Designing a minibinder for a Kitasatospora CYTH domain-containing protein

The target is a CYTH domain-containing protein from Kitasatospora: MGTERERKFLVTGEDWRAEAVSAHRIRQGFLSRDLERVVRIRVVDDRAGYLTVKGARSGISRPEYEYPIPVADAIEMLDRMCLPGRIDKVRHVCGADGYQLTVDEFGGVHQGLLLAEVEYDEGVTDAVLPGWLGTEVTDDDRYSNAVLAAGAVPGAAGAPEPTRGSRS

The starting binder is: MVLSHRIFPIYPGGRLVQFSVEVYEEGGEIRARIEQLNEVDLSEALRERVERRLRRKVRREIERVRRMR

In silico complex, binder last:
Amino acid sequence: MGTERERKFLVTGEDWRAEAVSAHRIRQGFLSRDLERVVRIRVVDDRAGYLTVKGARSGISRPEYEYPIPVADAIEMLDRMCLPGRIDKVRHVCGADGYQLTVDEFGGVHQGLLLAEVEYDEGVTDAVLPGWLGTEVTDDDRYSNAVLAAGAVPGAAGAPEPTRGSRS
Amino acid sequence: MVLSHRIFPIYPGGRLVQFSVEVYEEGGEIRARIEQLNEVDLSEALRERVERRLRRKVRREIERVRRMR
């Protein structure tokens, strides 16, 4: 069912800012990007740290284990131990009825990228979403945490970008 | 046997509440153990919203774990 999972959207314009009621800073890095043993560190608001371990895909899913860890240790791991590449974003929580809506405002190498996430309340099938949501990218792996952390910059398909296309 | 352990954020009224959800198998049944990781002062209405959202997240995680088997 289309409402049983989180949906992701690109965001257009600045109208979403008027709907944001709070903000949370999120920093993430990877100790391992090996697909059989992904290890991620996350810090939220410089107050909470998390360790995530994901195993190899088994069928359509993968084992996932996430644990709180001391935030000072998480920050040290981010600063000194994680592989190059970071996610550094502000998660804006928007006021909404019938669903939870966040807009992630990325910094660093992804500055300018805005990703919204919608998670419907139980039993909601017909909520009206804001007009400022753009292209749905729910199943687009280019917007996954791992790909974004590695520094890949999603761009317009088929068009060279001055900052992206210089390698070829 | 622990089958998954997730940390789920919920944003009642813009505040952040984090839940640890451990899904495990015991006696042939899949069960969940839930722990709230931080305290937030919420109205009754917001607490009820958190409960509904948490139930949905736990149900979806149990379903995910069942499909993985």

All structures and binding effects here are model predictions, and none is an experimental finding.

1. Is the R6Q, I10M candidate an improvement over the starting binder? No, it is predicted to be a large step backward, with no reliable placement on the target. Binder R6, in the first strand, forms salt bridges with target E64 and E66, which neutral glutamine cannot replace. That loss is the likelier cause, since binder I10 only grazes the target.

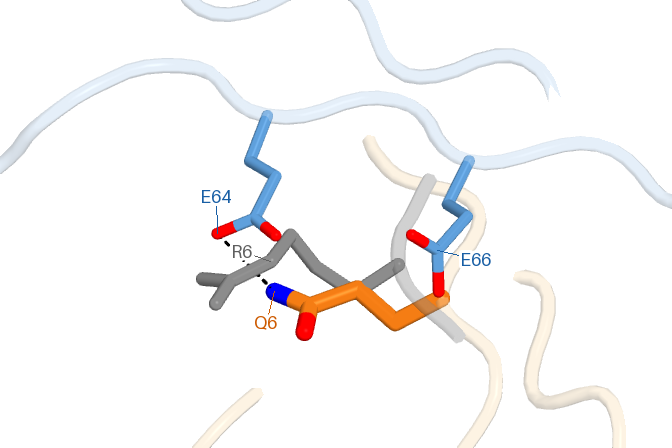
R6Q beside target E64 and E66, with the old side chain gray, the new one orange and target residues blue. In every panel, a dashed line is a polar contact in that particular model; the discussion ignores those that don't recur across predictions.

2. Would H5R with P9S be a step backward? No, it is a predicted step forward and becomes the running best. Binder R5 keeps the backbone hydrogen bonds to target E64 and E66 and adds packing against E66, so its positive charge plausibly suits this acidic strand. Serine adds no contact at position 9, though it may fit a strand better than proline.

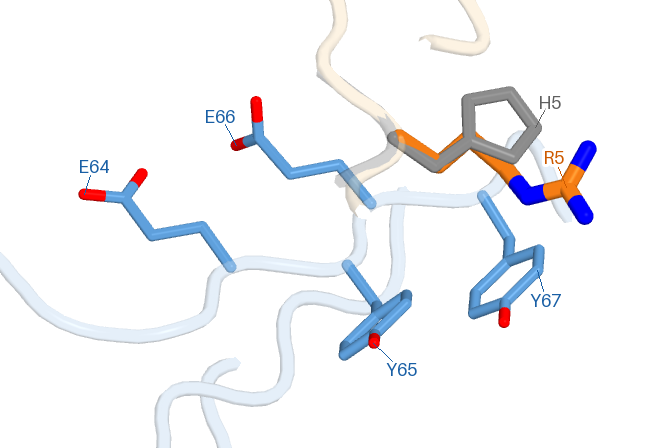
H5R with target E64, Y65, E66 and Y67.

3. Is the Y11H, R53N candidate worse at binding than the running best? Yes, it is predicted to be far worse, and its bound position is uncertain. Binder loop residue Y11 nestles among target H24, R91, V93, Q100 and T102, while helix residue R53 pairs with target D121. Shortening both probably weakens two separate anchors.

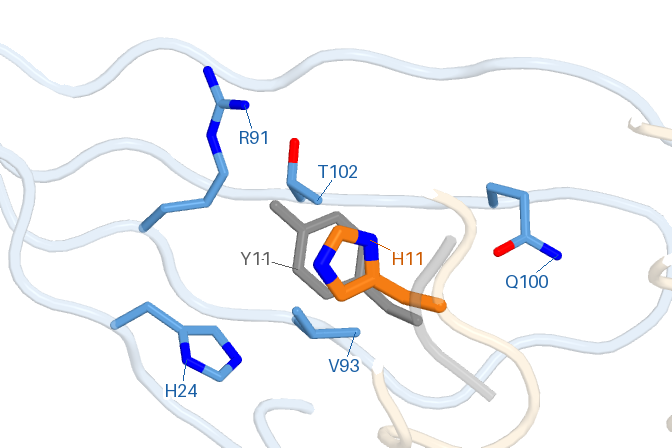
Y11H among target H24, R91, V93, Q100 and T102.

4. Does Y11F with R56T help or hurt? It hurts predicted binding. Without its hydroxyl, the binder's ring loses the hydrogen bond to target R91, along with packing against H24 and R91. In the helix, threonine trades salt bridges to target E119 and E122 for a hydrogen bond to E122. Either loss could be responsible.

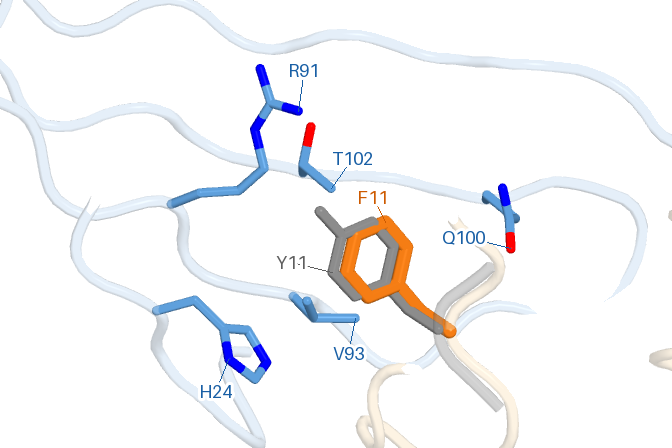
Y11F among target H24, R91, V93, Q100 and T102.

5. Should I prioritize I7K with I10F when choosing binders to make? No, predicted binding falls sharply, and no convincing complex emerges. Binder I7 lies against target Y50, E66, Y67 and P68, a largely nonpolar patch that probably suits lysine poorly. Added bulk at position 10 may also contribute.

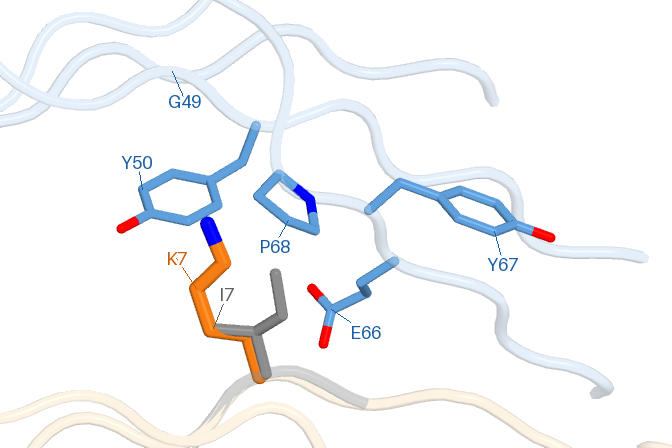
I7K, laid onto the earlier design's pose, with target G49, Y50, E66, Y67 and P68.

6. Is the S4R, R67L candidate an improvement over the running best? No, it is predicted to be on par and is not kept. Binder R4 gains a salt bridge to target E64 and a hydrogen bond to the R62 backbone, while L67, near the helix end, rests against target I60. These added contacts bring no evident benefit.

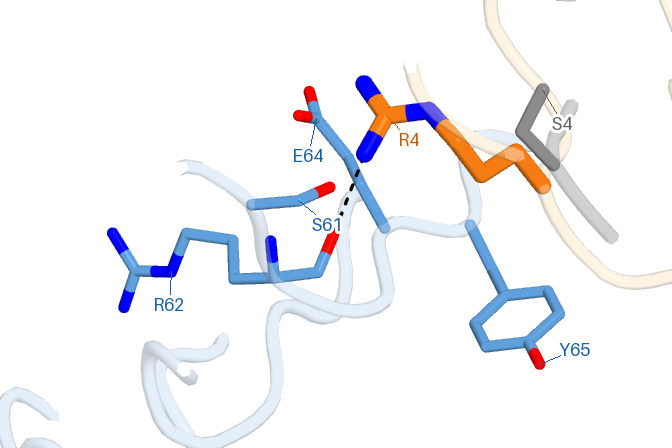
S4R with target S61, R62, E64 and Y65.

7. Would L37F with R64Q set this binder back? Yes, modelled binding worsens. Binder R64 reaches from the helix to the backbone of target R62 and lies against E64, whereas the shorter glutamine merely brushes target S61. Lost reach may explain the decline, although binder loop position 37 also gives up its faint contacts.

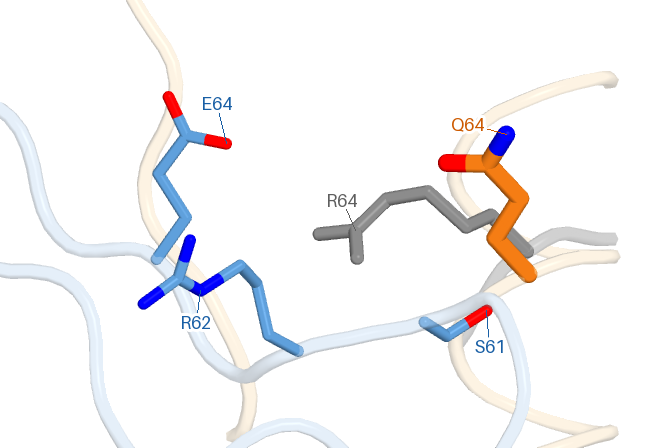
R64Q with target S61, R62 and E64.

8. Is the L3K, G14Y candidate worse than the running best? Yes, it is predicted to be much worse and cannot be placed with confidence. Binder G14 hydrogen-bonds through its backbone to target S22 and H24, and this loop may lack room for tyrosine. The backbone bond from binder L3 to target Y65 could also be disturbed.

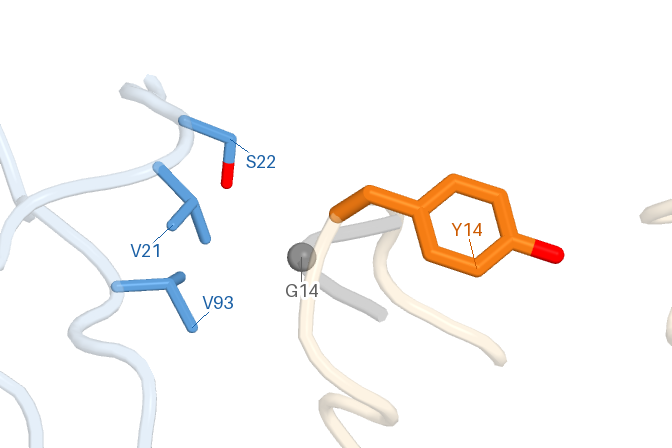
G14Y, laid onto the earlier design's pose, with target V21, S22 and V93.

9. Does I7V with R64E help or hurt? It hurts, by prediction. The smaller valine still meets target Y50 and E66 but no longer reaches Y67 or P68. Glutamate at binder position 64 bonds to target S61 instead of R62 and may be repelled by the target's own E64. Binder R6 also loses its salt bridge to target E66.

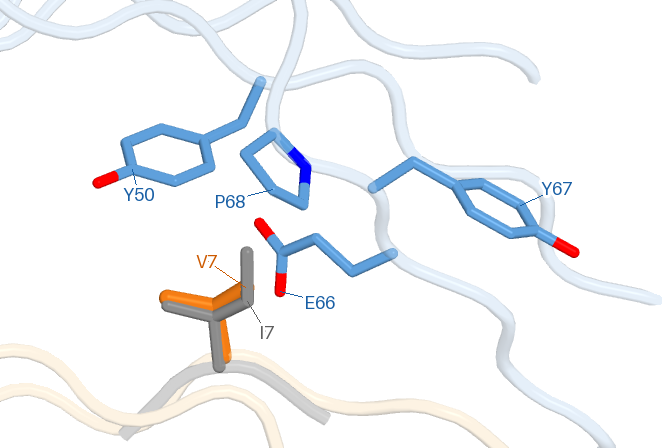
I7V with target Y50, E66, Y67 and P68.

10. Should I prioritize R5H with S9Q? No, expected binding falls. Histidine preserves the strand pairing but loses packing against target E66, and glutamine only skims target R42 and Q100. This again suggests arginine is preferable at position 5, though position 9 changes in both comparisons.

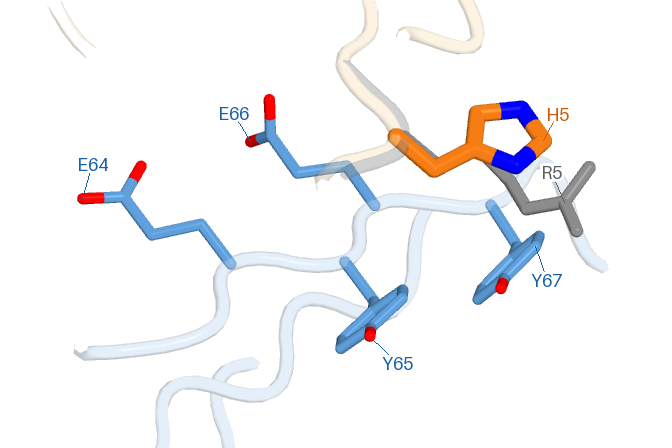
R5H with target E64, Y65, E66 and Y67.

11. Does the Q18R, K57H candidate improve on the running best? No, it is a predicted step backward. Binder R18, in the second strand, keeps glutamine's contacts with target Y50, but H57 offers target E119 only a hydrogen bond in place of a salt bridge. Binder R6 also loses its bridge to target E66, so weaker charge pairing is a plausible cause.

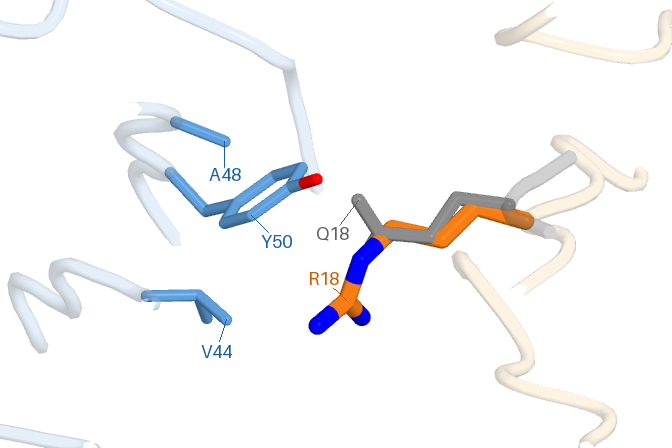
Q18R with target V44, A48 and Y50.

12. Would S9A with R53F be a step backward? Yes, computed binding worsens greatly, leaving no dependable bound arrangement. Phenylalanine cannot reproduce binder R53's salt bridge to target D121 or its hydrogen bond to the Y99 backbone. Since binder S9 hardly meets the target, suspicion falls on the missing arginine.

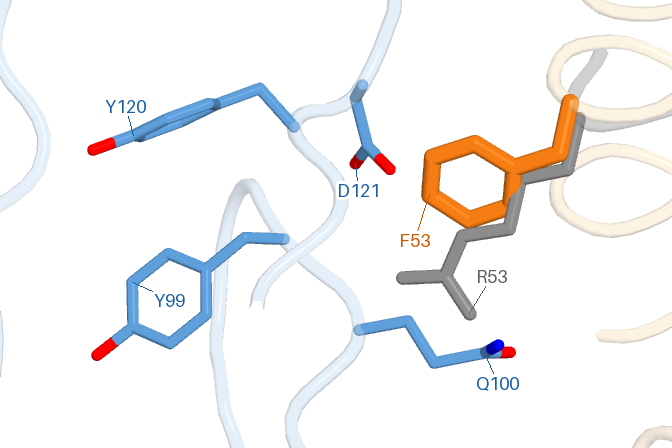
R53F, laid onto the earlier design's pose, with target Y99, Q100, Y120 and D121.

13. Is the Q18V, M68Y candidate worse than the running best? No, it is predicted to be equivalent, and the running best stays. Valine packs against target Y50 without glutamine's hydrogen bond, hinting that the bond is dispensable. At the helix end, tyrosine still covers target R62 and P63, exchanging S61 for S58.

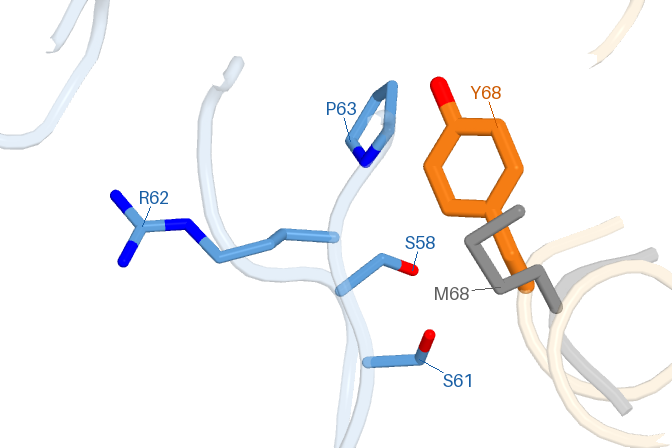
M68Y with target S58, S61, R62 and P63.

14. Does V2E with S4P help or hurt? It hurts predicted binding badly. Both positions touch the target only lightly before and after, but neighboring binder R5 loses its packing against target Y65. Proline may distort the pairing strand, and glutamate adds negative charge near an acidic surface.

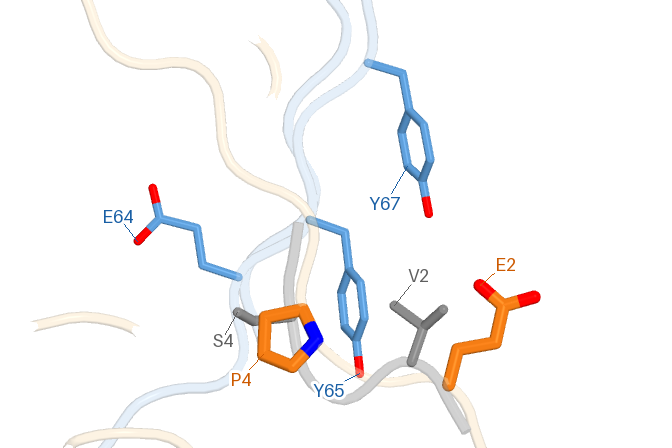
V2E and S4P with target E64, Y65 and Y67.

15. Should I prioritize S9E with M68L? Yes, predicted binding rises, making this the running best. Binder E9 forms salt bridges with target R42 and R91, a basic patch that serine leaves unused. Leucine keeps methionine's contacts with target S61, R62 and P63. The new charge pairing is the likelier explanation, though neither substitution is tested alone.

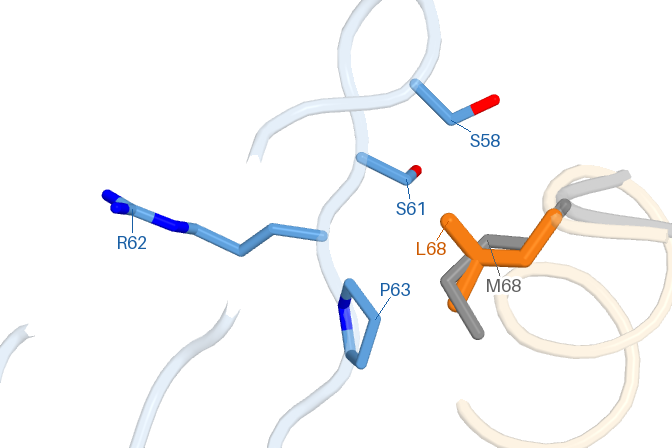
M68L with target S58, S61, R62 and P63.

16. Is the V2T, Q18A candidate an improvement over the running best? Yes, it is a predicted improvement, and both substitutions carry forward. Threonine, like valine, only grazes target Y65, and alanine drops the hydrogen bond to target Y50, so direct contacts do not explain the gain. It may arise elsewhere, as binder L16 settles against target H24 and binder R53 bonds to the backbone of target E119.

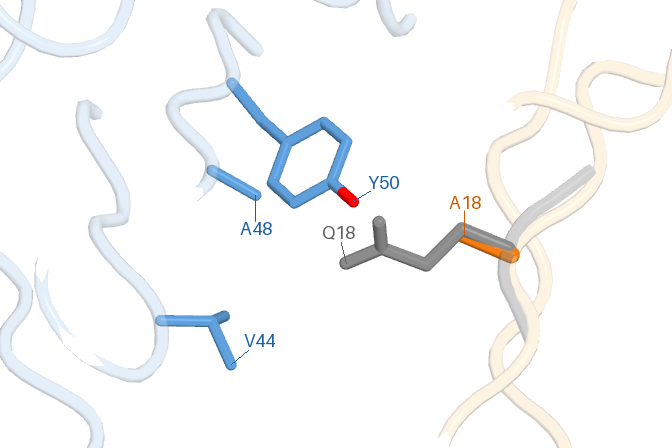
Q18A with target V44, A48 and Y50.

17. Would G14L with L16N set this binder back? Yes, modelled binding worsens markedly. Binder position 14 loses its backbone hydrogen bonds to target S22 and H24, and polar N16 gives up the packing against H24. A new bond from binder G13 to target S22 apparently cannot compensate. As with G14Y, the loop seems to need glycine's small size or flexibility.

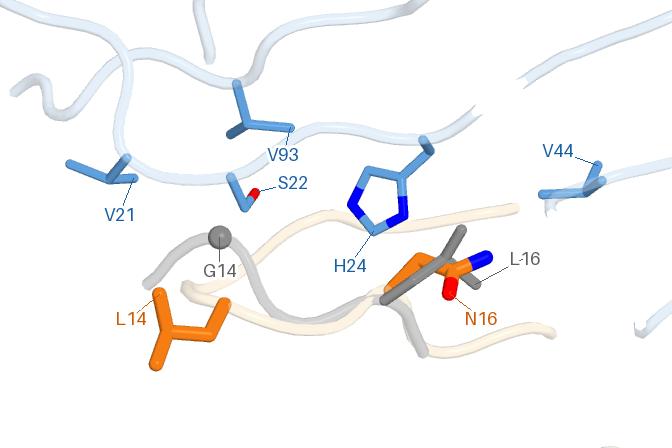
G14L and L16N with target V21, S22, H24, V44 and V93.

18. Is the K57N, R60K candidate worse than the running best? No, it is predicted to be equivalent and is not adopted. Both helix positions lose their salt bridges to target E119, although K60 retains the hydrogen bond to the backbone of target E4. Binder R53 gains packing against target E119, which may offset the losses.

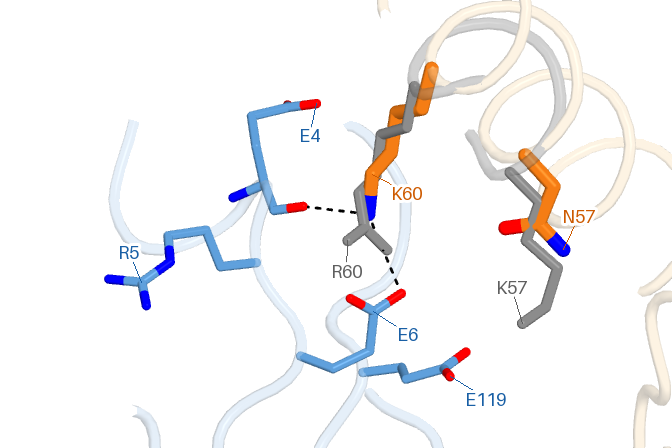
R60K and K57N with target E4, R5, E6 and E119.

The best design overall is candidate 16, which carries V2T, H5R, P9E, Q18A and M68L relative to the start. It is predicted to bind far better than the starting binder, with a confidently modelled interface.

Its sequence is: MTLSRRIFEIYPGGRLVAFSVEVYEEGGEIRARIEQLNEVDLSEALRERVERRLRRKVRREIERVRRLR

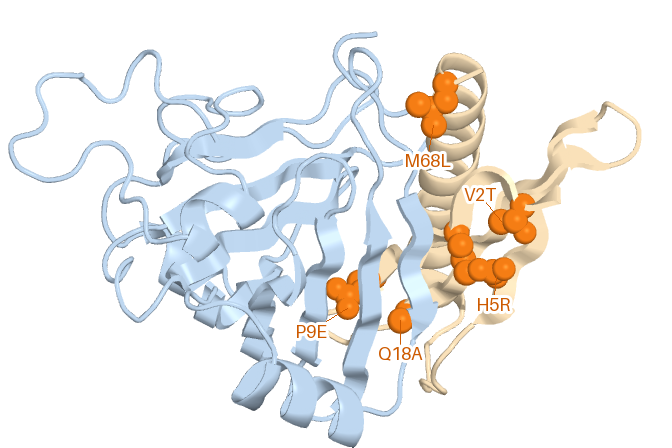
The whole final complex, with the target pale blue, the binder pale orange and side chains that differ from the start as orange spheres.

What does this target want from a binder? Substitutions come in pairs here, so preferences at single positions are inferences. The predictions favor a first strand that pairs with the backbone of target E64 and E66, with arginines at binder positions 5 and 6 for those acids, isoleucine at 7 against target Y50, and glutamate at 9 facing target R42. In the following loop they favor tyrosine at 11, glycine at 14 and leucine at 16, gathered around target H24.

Along the binder's helix, they favor arginines at 53 and 56 for the acidic stretch from target E119 to E122, arginine at 64 near target R62 and E64, and a packing residue such as leucine at 68. Alanine suffices at 18, and the salt bridges from 57 and 60 appear dispensable. The predictions disfavor proline at 4, a charged or smaller residue at 7, bulk at 14, and removal of the anchoring tyrosine or arginines.